Tuning an antibody Fv against a nuclear transport factor 2 family protein

The chemical problem here is a surface made largely of loops, where prolines, small polar residues and a few charges sit among hydrophobic side chains from nearby helices. A binder has to cover the greasy parts without leaving polar groups buried and unpaired. The target is a nuclear transport factor 2 family protein from Nocardiaceae, and the binder is an antibody Fv. All structures here are modeled, so read every effect on binding as a prediction, not a measurement.

Target sequence: MSLEENKELIRKFYSTLCTTDAQVAFDLLAEDADWILMGKSTIAPPGAITKQEFINEMLNTGGSLHPGRNPASIFPDGLDLTIKTITAEGDHVVLEAESYSIAANGNTYNNTYSYHFDIRDGKIQSVREYSDTHHGLTSVGDLLHLKG

Starting Fv: VH: EVQLQESGPSLVKPSQTLSLTCSVTGDPKNANYWSWIRKFPGNKLEYMGYIDFFGVTFYHPSLKSRISITRDTSKNQYYLQLNSVTTEDTATYYCASNGGRVWGAGTTVTVSS VL: DIVLTQSPATLSVTPGDSVSLSCRASQSIIIYLHWYQQKSHESPRLLIKYASQRESGIPSRFSGSGSGTDFTLSINSVETEDFGMYFCQQLYTDLITFGGGTKLEIK

Folding the sequences together gives this model.
């Protein structure tokens, strides 16, 4: 796909993910896609998770993403997400983003992200996520151990 | 600000299905899930279940075999269906945003012959 | 199931008194505890969210404290409009539960 097509795919993914149209975003993930948290001390366990595990984190209690179905969401009022830049080279797309929320413990959560997408056959095949893991642990770390 | 209003029958016969509607007006942008809660005679509150932002439901285990919570987002309405009611289902029924941030006015439903 | 035990069941006070209402959870719920007030013929009203955060519009005489299993709602200088039922609610799990309530009544 062209660079602009790859960027638009990622823009579509990100713009629908935390909306009532989240199924649009889920359908852009390849069935064997993985999502990798690259930090060594993240607010979620580091390592690769599957497409289904990612969807479950979006839908279940204790997810670090936009609040979904769970009453014990870390971010009960949701995350305000801002796209800063989208850059593409071949089938690799980088999304620079920022988040803002007031967490359940009353702390401000204001993180910055670099998401590295690899696209294959018109689907997202892998995502590598980088963020300020120290800010994550210091702002909301006390909320994460609840899920075991 | 968001406002919630319950509507439906005030009297239902045993073994029938109770159907209630929650109509939402105002700006619901901070609502992540919508709940049904009932208050029995004697001031006991029971959380019946919810439907979340993605349309996924959770039901109280004692009700799971006979409860259904659904929505119509184009009408901004949320629905409770409780099958095979008994007199023990007599209660005031509330819908609420985010588990109790905003409550509807409540509707009293009596189950009797 | 997480059981919330509220005490006392009834608290009789004179306007101007300061009071504390207790809610104890059967297991740790961290800070995922809300407090509600319900006056006669009204819907419940959220007072305190996440153990200690006062909801907008709630008078400053109401405060919440605690974490883990032991939680307290405090009312400094009770006013006549404060009489009614008080419920705690846990939101730690999808199986949300309420306490049995404390009735605050005039002595």
């Amino acid at each position: 796909m062209s660079l602009e097509e790859n960027k638009e795919l990622i823009r579509k993914f990100y713009s629908t993910l935390c909306t009532t149209d989240a199924q649009v975003a889920f359908d852009l993930l390849a069935e064997d896609a993985d999502w990798i948290l690259m930090g060594k001390s993240t607010i979620a366990p580091p390592g690769a998770i599957t497409k289904q595990e990612f969807i479950n984190e979006m839908l279940n209690t204790g997810g670090s993403l936009h609040p979904g179905r769970n009453p014990a969401s870390i971010f009960p009022d949701g995350l305000d997400l801002t796209i800063k830049t989208i850059t593409a080279e071949g089938d690799h797309v980088v999304l620079e983003a920022e988040s803002y929320s007031i967490a359940a413990n009353g702390n401000t959560y204001n993180n910055t992200y670099s998401y590295h997408f690899d696209i294959r056959d018109g689907k997202i095949q892998s995502v590598r996520e980088y963020s300020d893991t120290h800010h994550g642990l210091t702002s909301v770390g006390d909320l994460l151990h609840l899920k075991g | 600000e968001v406002q919630l209003q319950e509507s439906g029958p005030s009297l239902v016969k045993p073994s029938q299905t109770l159907s209630l509607t929650c109509s939402v007006t105002g700006d619901p942008k901070n609502a992540n899930y919508w709940s049904w809660i009932r208050k029995f005679p004697g001031n006991k509150l029971e959380y019946m279940g919810y439907i979340d932002f993605f349309g996924v439901t959770f039901y109280h285990p004692s009700l799971k075999s006979r409860i259904s919570i659904t929505r119509d987002t184009s009408k901004n309405q949320y629905y409770l269906q409780l099958n095979s009611v008994t007199t023990e289902d007599t209660a005031t029924y509330y819908c609420a945003s985010n588990g109790g941030r905003v409550w509807g006015a409540g509707t009293t439903v009596t189950v009797s012959s | 199931d997480i059981v919330l035990t509220q005490s006392p069941a009834t608290l009789s006070v004179t306007p101007g008194d300061s009071v504390s209402l207790s809610c104890r959870a059967s297991q740790s719920i961290i800070i995922y505890l809300h407090w509600y007030q319900q006056k006669s013929h009204e819907s419940p009203r959220l007072l305190i969210k996440y153990a200690s955060q006062r909801e907008s519009g709630i008078p400053s005489r109401f405060s919440g404290s605690g974490s883990g299993t032991d939680f307290t709602l405090s009312i400094n200088s009770v006013e006549t409009e404060d009489f009614g039922m008080y419920f705690c609610q846990q939101l730690y799990t999808d199986l949300i539960t309420f306490g049995g309530g404390t009735k605050l009544e005039i002595k």

Numbering is sequential along each chain. Binder residues are marked VH or VL, and unmarked ones belong to the target. Each variant is made from the reference, meaning the best design so far, and compared with it.

For VH p.Phe58Gln with VL p.Ile31Ala/p.Tyr32Asn, the predicted direction of binding is downward. The changes remove hydrophobic bulk from CDR-H2 and CDR-L1. Neither the start nor this variant docks reliably, so no particular contact can be blamed.

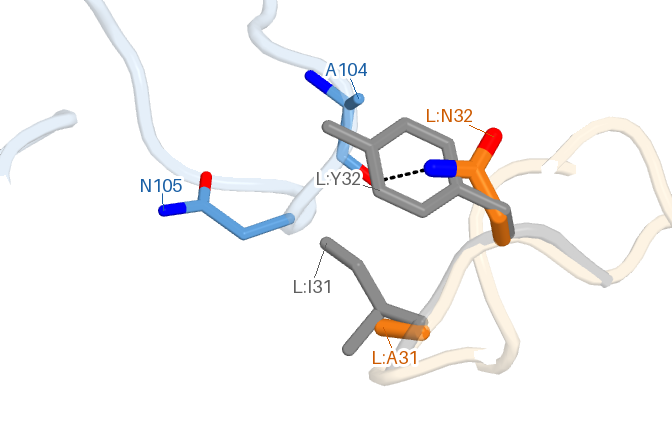
VL p.Ile31Ala/p.Tyr32Asn near Ala104 and Asn105, with the old binder overlaid on the new pose, old side chains gray, new ones orange and target residues blue. The close-ups each come from a single predicted structure, whose polar contacts are dashed; the text follows the consensus of the predictions, so the two can differ.

Computed affinity following VH p.Tyr33Phe/p.Thr57Ser/p.Phe58Trp turns out lower. CDR-H1 loses a hydroxyl, while CDR-H2 loses a methyl and gains a larger ring. The pose is still uncertain, and the three effects cannot be separated.

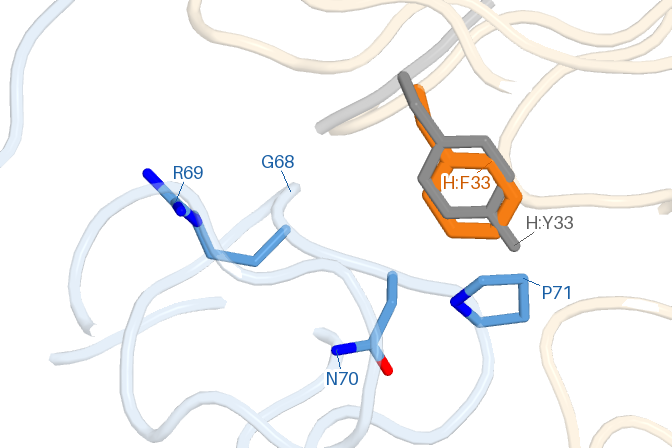
VH p.Tyr33Phe near Gly68, Arg69, Asn70 and Pro71.

With VL p.Gln53His, the Fv is expected to bind less tightly. A flexible CDR-L2 amide becomes a stiffer imidazole, but there are no dependable contacts to explain the drop.

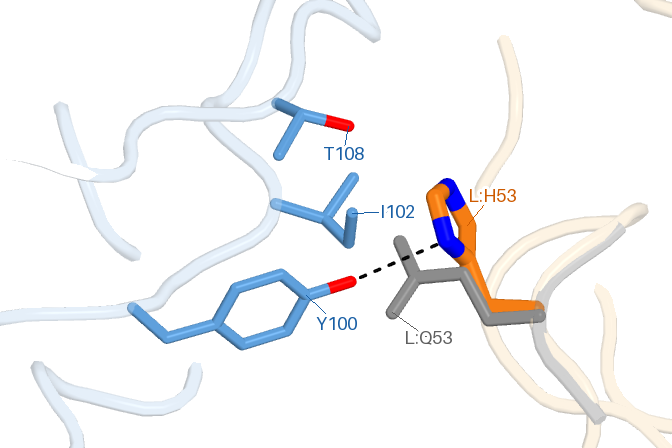
VL p.Gln53His near Tyr100, Ile102 and Thr108, with the old binder overlaid on the new pose.

VL p.Tyr50Phe moves predicted binding downward. This CDR-L2 change only removes a hydroxyl, and the docking is too uncertain to say what that group was doing.

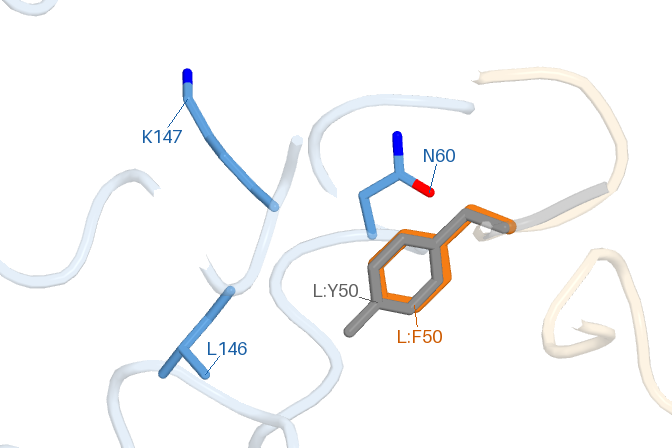
VL p.Tyr50Phe near Asn60, Leu146 and Lys147, with the old binder overlaid on the new pose.

Following VL p.Tyr32Trp/p.Tyr50Trp/p.Asp94Glu, modeled affinity comes out lower. Bigger rings in CDR-L1 and CDR-L2 and a longer acid in CDR-L3 offer more surface, yet still produce no settled pose.

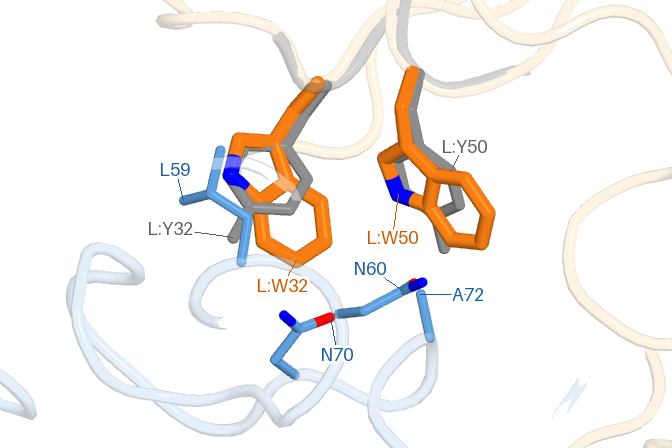
VL p.Tyr32Trp/p.Tyr50Trp near Leu59, Asn60, Asn70 and Ala72, with the old binder overlaid on the new pose.

With VH p.Phe54Tyr, the Fv is predicted to hold the target less tightly. The change adds a hydroxyl to a CDR-H2 ring, with no trustworthy contacts before or after.

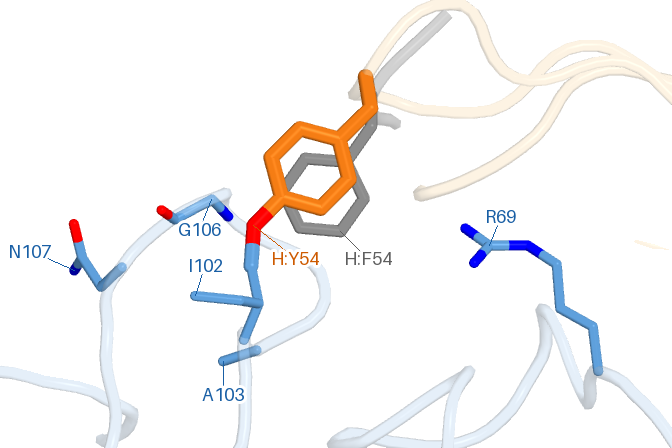
VH p.Phe54Tyr near Arg69, Ile102 and Ala103, with the old binder overlaid on the new pose.

For VH p.Tyr50Leu, predicted binding stays about level. Trading this CDR-H2 ring for an aliphatic side chain leaves the docking unresolved, so the tie says little about what the position prefers. The start remains the reference.

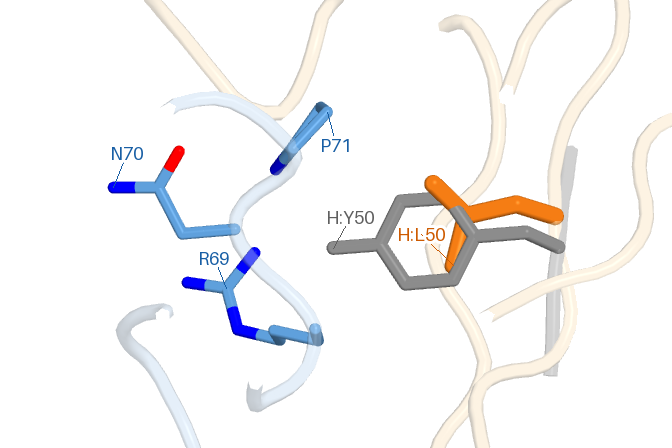
VH p.Tyr50Leu near Arg69, Asn70 and Pro71.

Computed affinity after VH p.Asn32Gln is higher. The Fv now has a credible pose, in which this CDR-H1 glutamine lies against Gly68 and Asp77. Glutamine keeps the amide and adds one methylene, so extra reach toward those loop residues is a plausible reason. This variant becomes the reference.

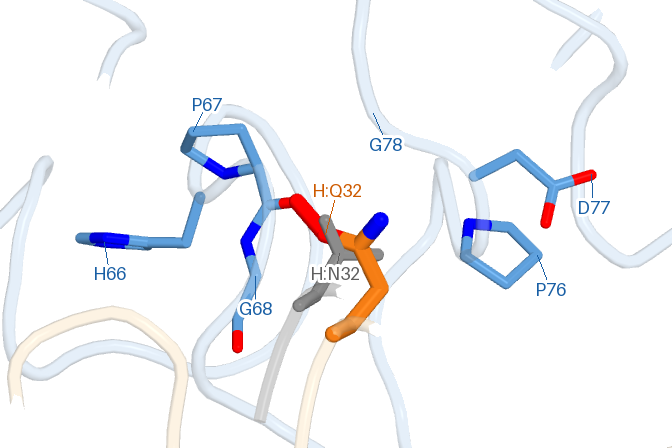
VH p.Asn32Gln near Gly68, Pro76 and Asp77.

Given VH p.Phe54Tyr on this new reference, the Fv is expected to bind far less tightly. The phenylalanine rests on Ala22, Leu59 and Arg69, and with tyrosine the reliable pose disappears. In this arrangement, the largely hydrophobic patch may have trouble accommodating a hydroxyl.

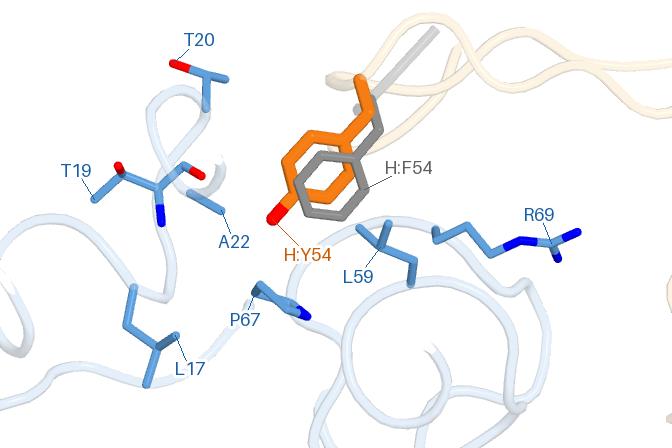
VH p.Phe54Tyr near Ala22, Leu59 and Arg69, with the variant overlaid on the earlier pose.

VH p.Ala31Val with VL p.Tyr92Asp sends predicted binding sharply upward. VH position 31 makes no lasting target contact as either residue. In CDR-L3, VL Tyr92 only grazes Ala72, His145 and Leu146, whereas VL Asp92 sits against His145 and hydrogen bonds to it. A short carboxylate suits a histidine partner, making it the likelier contributor, although the two changes are not tested apart.

The surroundings shift too. VH Phe54 picks up Cys18, and VL Ile30 picks up Leu143 and Leu144. Meanwhile VH Gln32 leaves Gly68, VL Leu91 leaves Pro71, and VL Tyr32 loses a hydrogen bond to the Ala72 backbone. Both changes are carried forward.

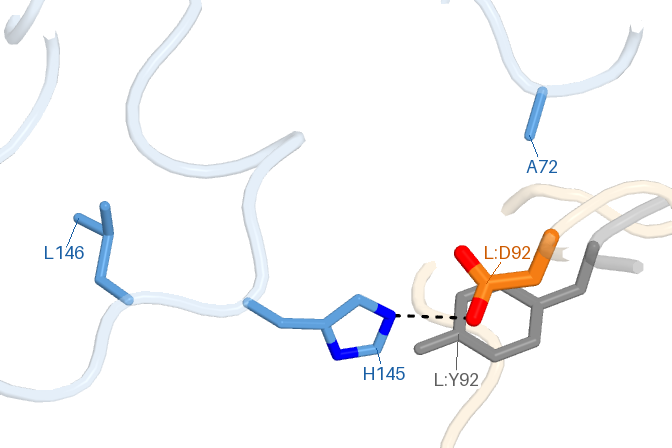
VL p.Tyr92Asp near Ala72, His145 and Leu146.

Modeled affinity following VH p.Phe54Tyr in this background turns out far lower. The tyrosine keeps the phenylalanine's contacts with Cys18, Ala22, Leu59 and Arg69, adds Met58, and hydrogen bonds to the Leu17 backbone. However, VH Phe53 comes off Thr20, and VL Ile30 comes off Leu143 and Leu144. My inference is that fitting the hydroxyl here shifts the whole Fv, so a local gain costs packing elsewhere.

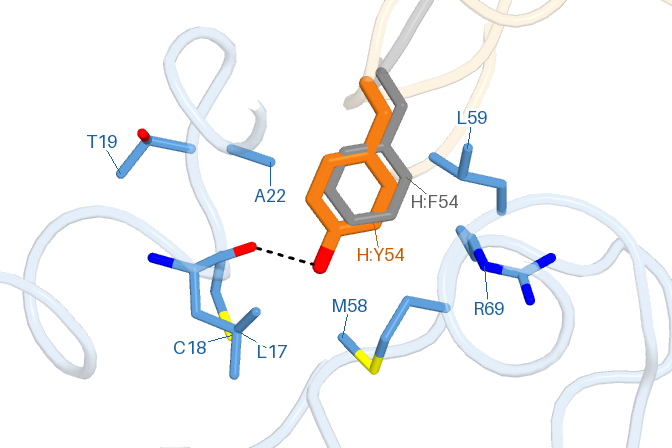
VH p.Phe54Tyr near Leu17, Cys18, Ala22, Met58, Leu59 and Arg69.

With VH p.Phe54Asn and VL p.Ser28Leu/p.Tyr32Ser, the Fv is predicted to bind much less tightly, and it no longer docks convincingly. In the reference, VH Phe54 covers its hydrophobic patch, VL Tyr32 leans on Leu143 and hydrogen bonds to its backbone, and VL Ser28 just brushes His145. Replacing both rings with small polar groups probably removes too much packing, though no single change is isolated.

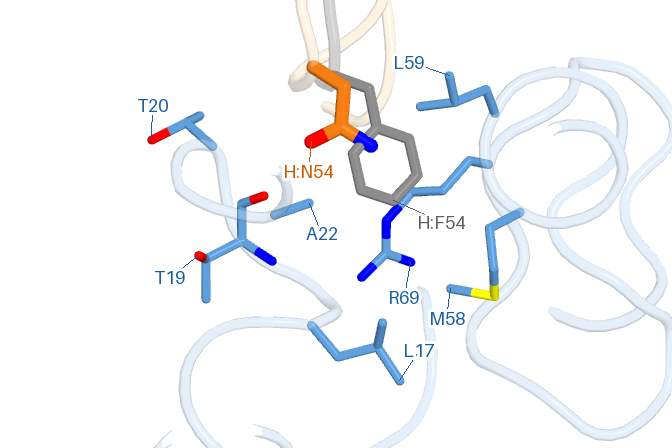
VH p.Phe54Asn near Ala22, Leu59 and Arg69, with the variant overlaid on the earlier pose.

For VH p.Phe54Tyr with VL p.Tyr32Phe/p.Tyr50Phe, the computed direction is upward. VH Tyr54 now contacts Cys18, Thr19, Ala22 and Leu59, without touching Arg69 or bonding to Leu17. VL Phe32 gives up the backbone hydrogen bond but spreads across Ser73, Ile74 and Ala104 as well as Leu143. VL Phe50 keeps the tyrosine's contacts with Pro76 and Ala104. Elsewhere, VL Asp92 gains a salt bridge with Arg69, VH Gln32 and VH Tyr33 reach Ala72, and VL Ile96 leaves Pro71.

Two of these changes fared worse alone in earlier backgrounds, so context matters. Removing the VL hydroxyls may let the Fv settle where VH Tyr54 fits and Arg69 can pair with the acid. All three enter the reference.

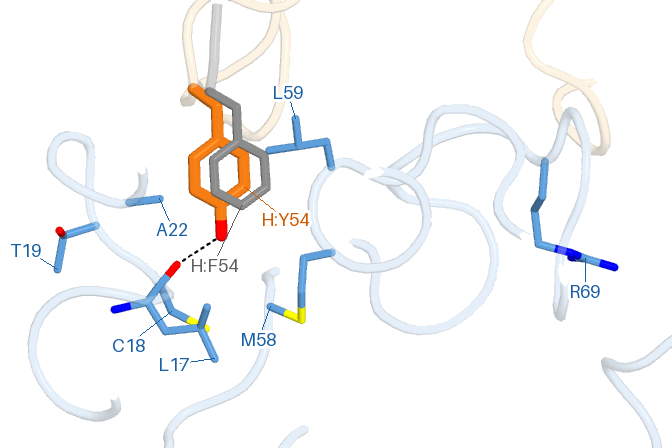
VH p.Phe54Tyr near Cys18, Thr19, Ala22, Leu59 and Arg69.

Predicted affinity following VH p.Asn30Lys/p.Asp52Ser/p.Phe53His with VL p.Phe32Leu comes out higher. VH Lys30 lies against Asp77, as the asparagine did, and its positive charge may suit that acid even without a salt bridge. VH Ser52 drops the aspartate's glancing contact with Leu59. VH His53 only skims Cys18 and Thr20, where the phenylalanine packed against both and Thr19. VL Leu32 retains just Ser73, while VH Asn98 gains a hydrogen bond to the Pro76 backbone.

The changed residues lose contact overall, so packing does not explain the gain. Better charge matching or a closer approach by CDR-H3 might. All four changes are kept.

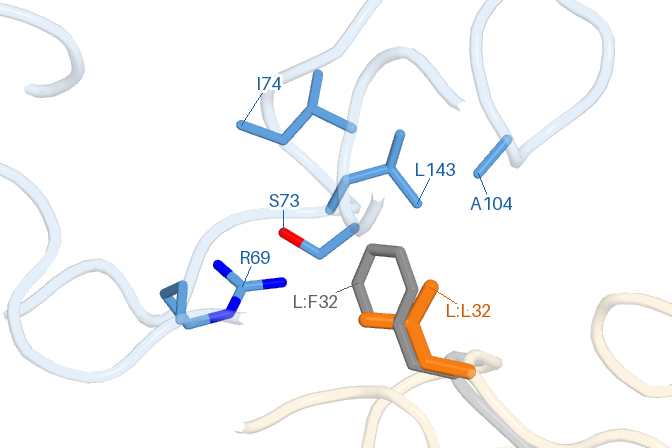
VL p.Phe32Leu near Ser73, Ile74, Ala104 and Leu143.

With VH p.His53Leu and VL p.Ile30Gly/p.Phe50Tyr/p.Asp92Glu, the Fv is expected to bind far less tightly. VH Leu53 and VL Tyr50 make the same contacts as their predecessors. VL Gly30, having no side chain, gives up Leu143 and His145. VL Glu92 keeps the Arg69 salt bridge but loses His145 and its backbone hydrogen bonds with Arg69 and Asn70. VL Ile31 also leaves Leu143 and VH Tyr54 leaves Thr19, while VH Gln32 gains Gly78. The missing isoleucine and the longer acid are the likeliest causes, though neither is tested alone. The reference stands.

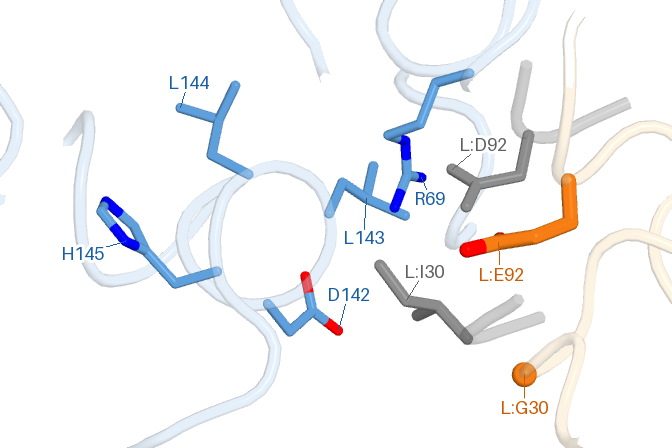
VL p.Ile30Gly/p.Asp92Glu near Arg69, Leu143 and His145.

The best design overall therefore carries VH p.Asn30Lys/p.Ala31Val/p.Asn32Gln/p.Asp52Ser/p.Phe53His/p.Phe54Tyr and VL p.Tyr32Leu/p.Tyr50Phe/p.Tyr92Asp. Its predicted binding is far better than the start's, and its interface is modeled with confidence.

Final Fv: VH: EVQLQESGPSLVKPSQTLSLTCSVTGDPKKVQYWSWIRKFPGNKLEYMGYISHYGVTFYHPSLKSRISITRDTSKNQYYLQLNSVTTEDTATYYCASNGGRVWGAGTTVTVSS VL: DIVLTQSPATLSVTPGDSVSLSCRASQSIIILLHWYQQKSHESPRLLIKFASQRESGIPSRFSGSGSGTDFTLSINSVETEDFGMYFCQQLDTDLITFGGGTKLEIK

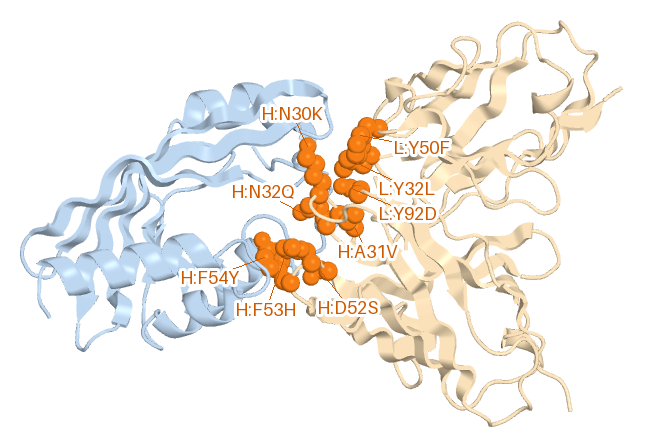
The whole final complex, with the target pale blue, the binder pale orange and side chains that differ from the start as orange spheres.

So what does this target want? The predictions favor polar anchors along the loop from Gly68 to Asp77. A short acid at VL 92 engages Arg69, Asn70 and His145 together, and the VL Asp94 backbone pairs with Gly68. VH Tyr33 hydrogen bonds to Asn70 and, with VH Tyr50 and VH Gln32, covers Pro71 and Ala72. Positive charge suits Asp77, which forms a salt bridge with VH Arg101 and touches VH Lys30. Amides at VH 98 and VL 53 bond to the backbones of Pro76 and Ala104.

Around those anchors, the models favor hydrophobic cover: an aromatic ring at VH 54 over Cys18, Ala22 and Leu59, with VH Val56 beside it, isoleucines at VL 30 and 31 on Leu143, and a ring at VL 50 on Pro76 and Ala104. Leucine suffices at VL 32. Judging from combined changes, they disfavor small polar residues at VH 54 and VL 32, glycine at VL 30, and a longer acid at VL 92. They also disfavor adding the VH 54 hydroxyl on its own, since tyrosine there comes out ahead only alongside the changes at VL 32 and VL 50.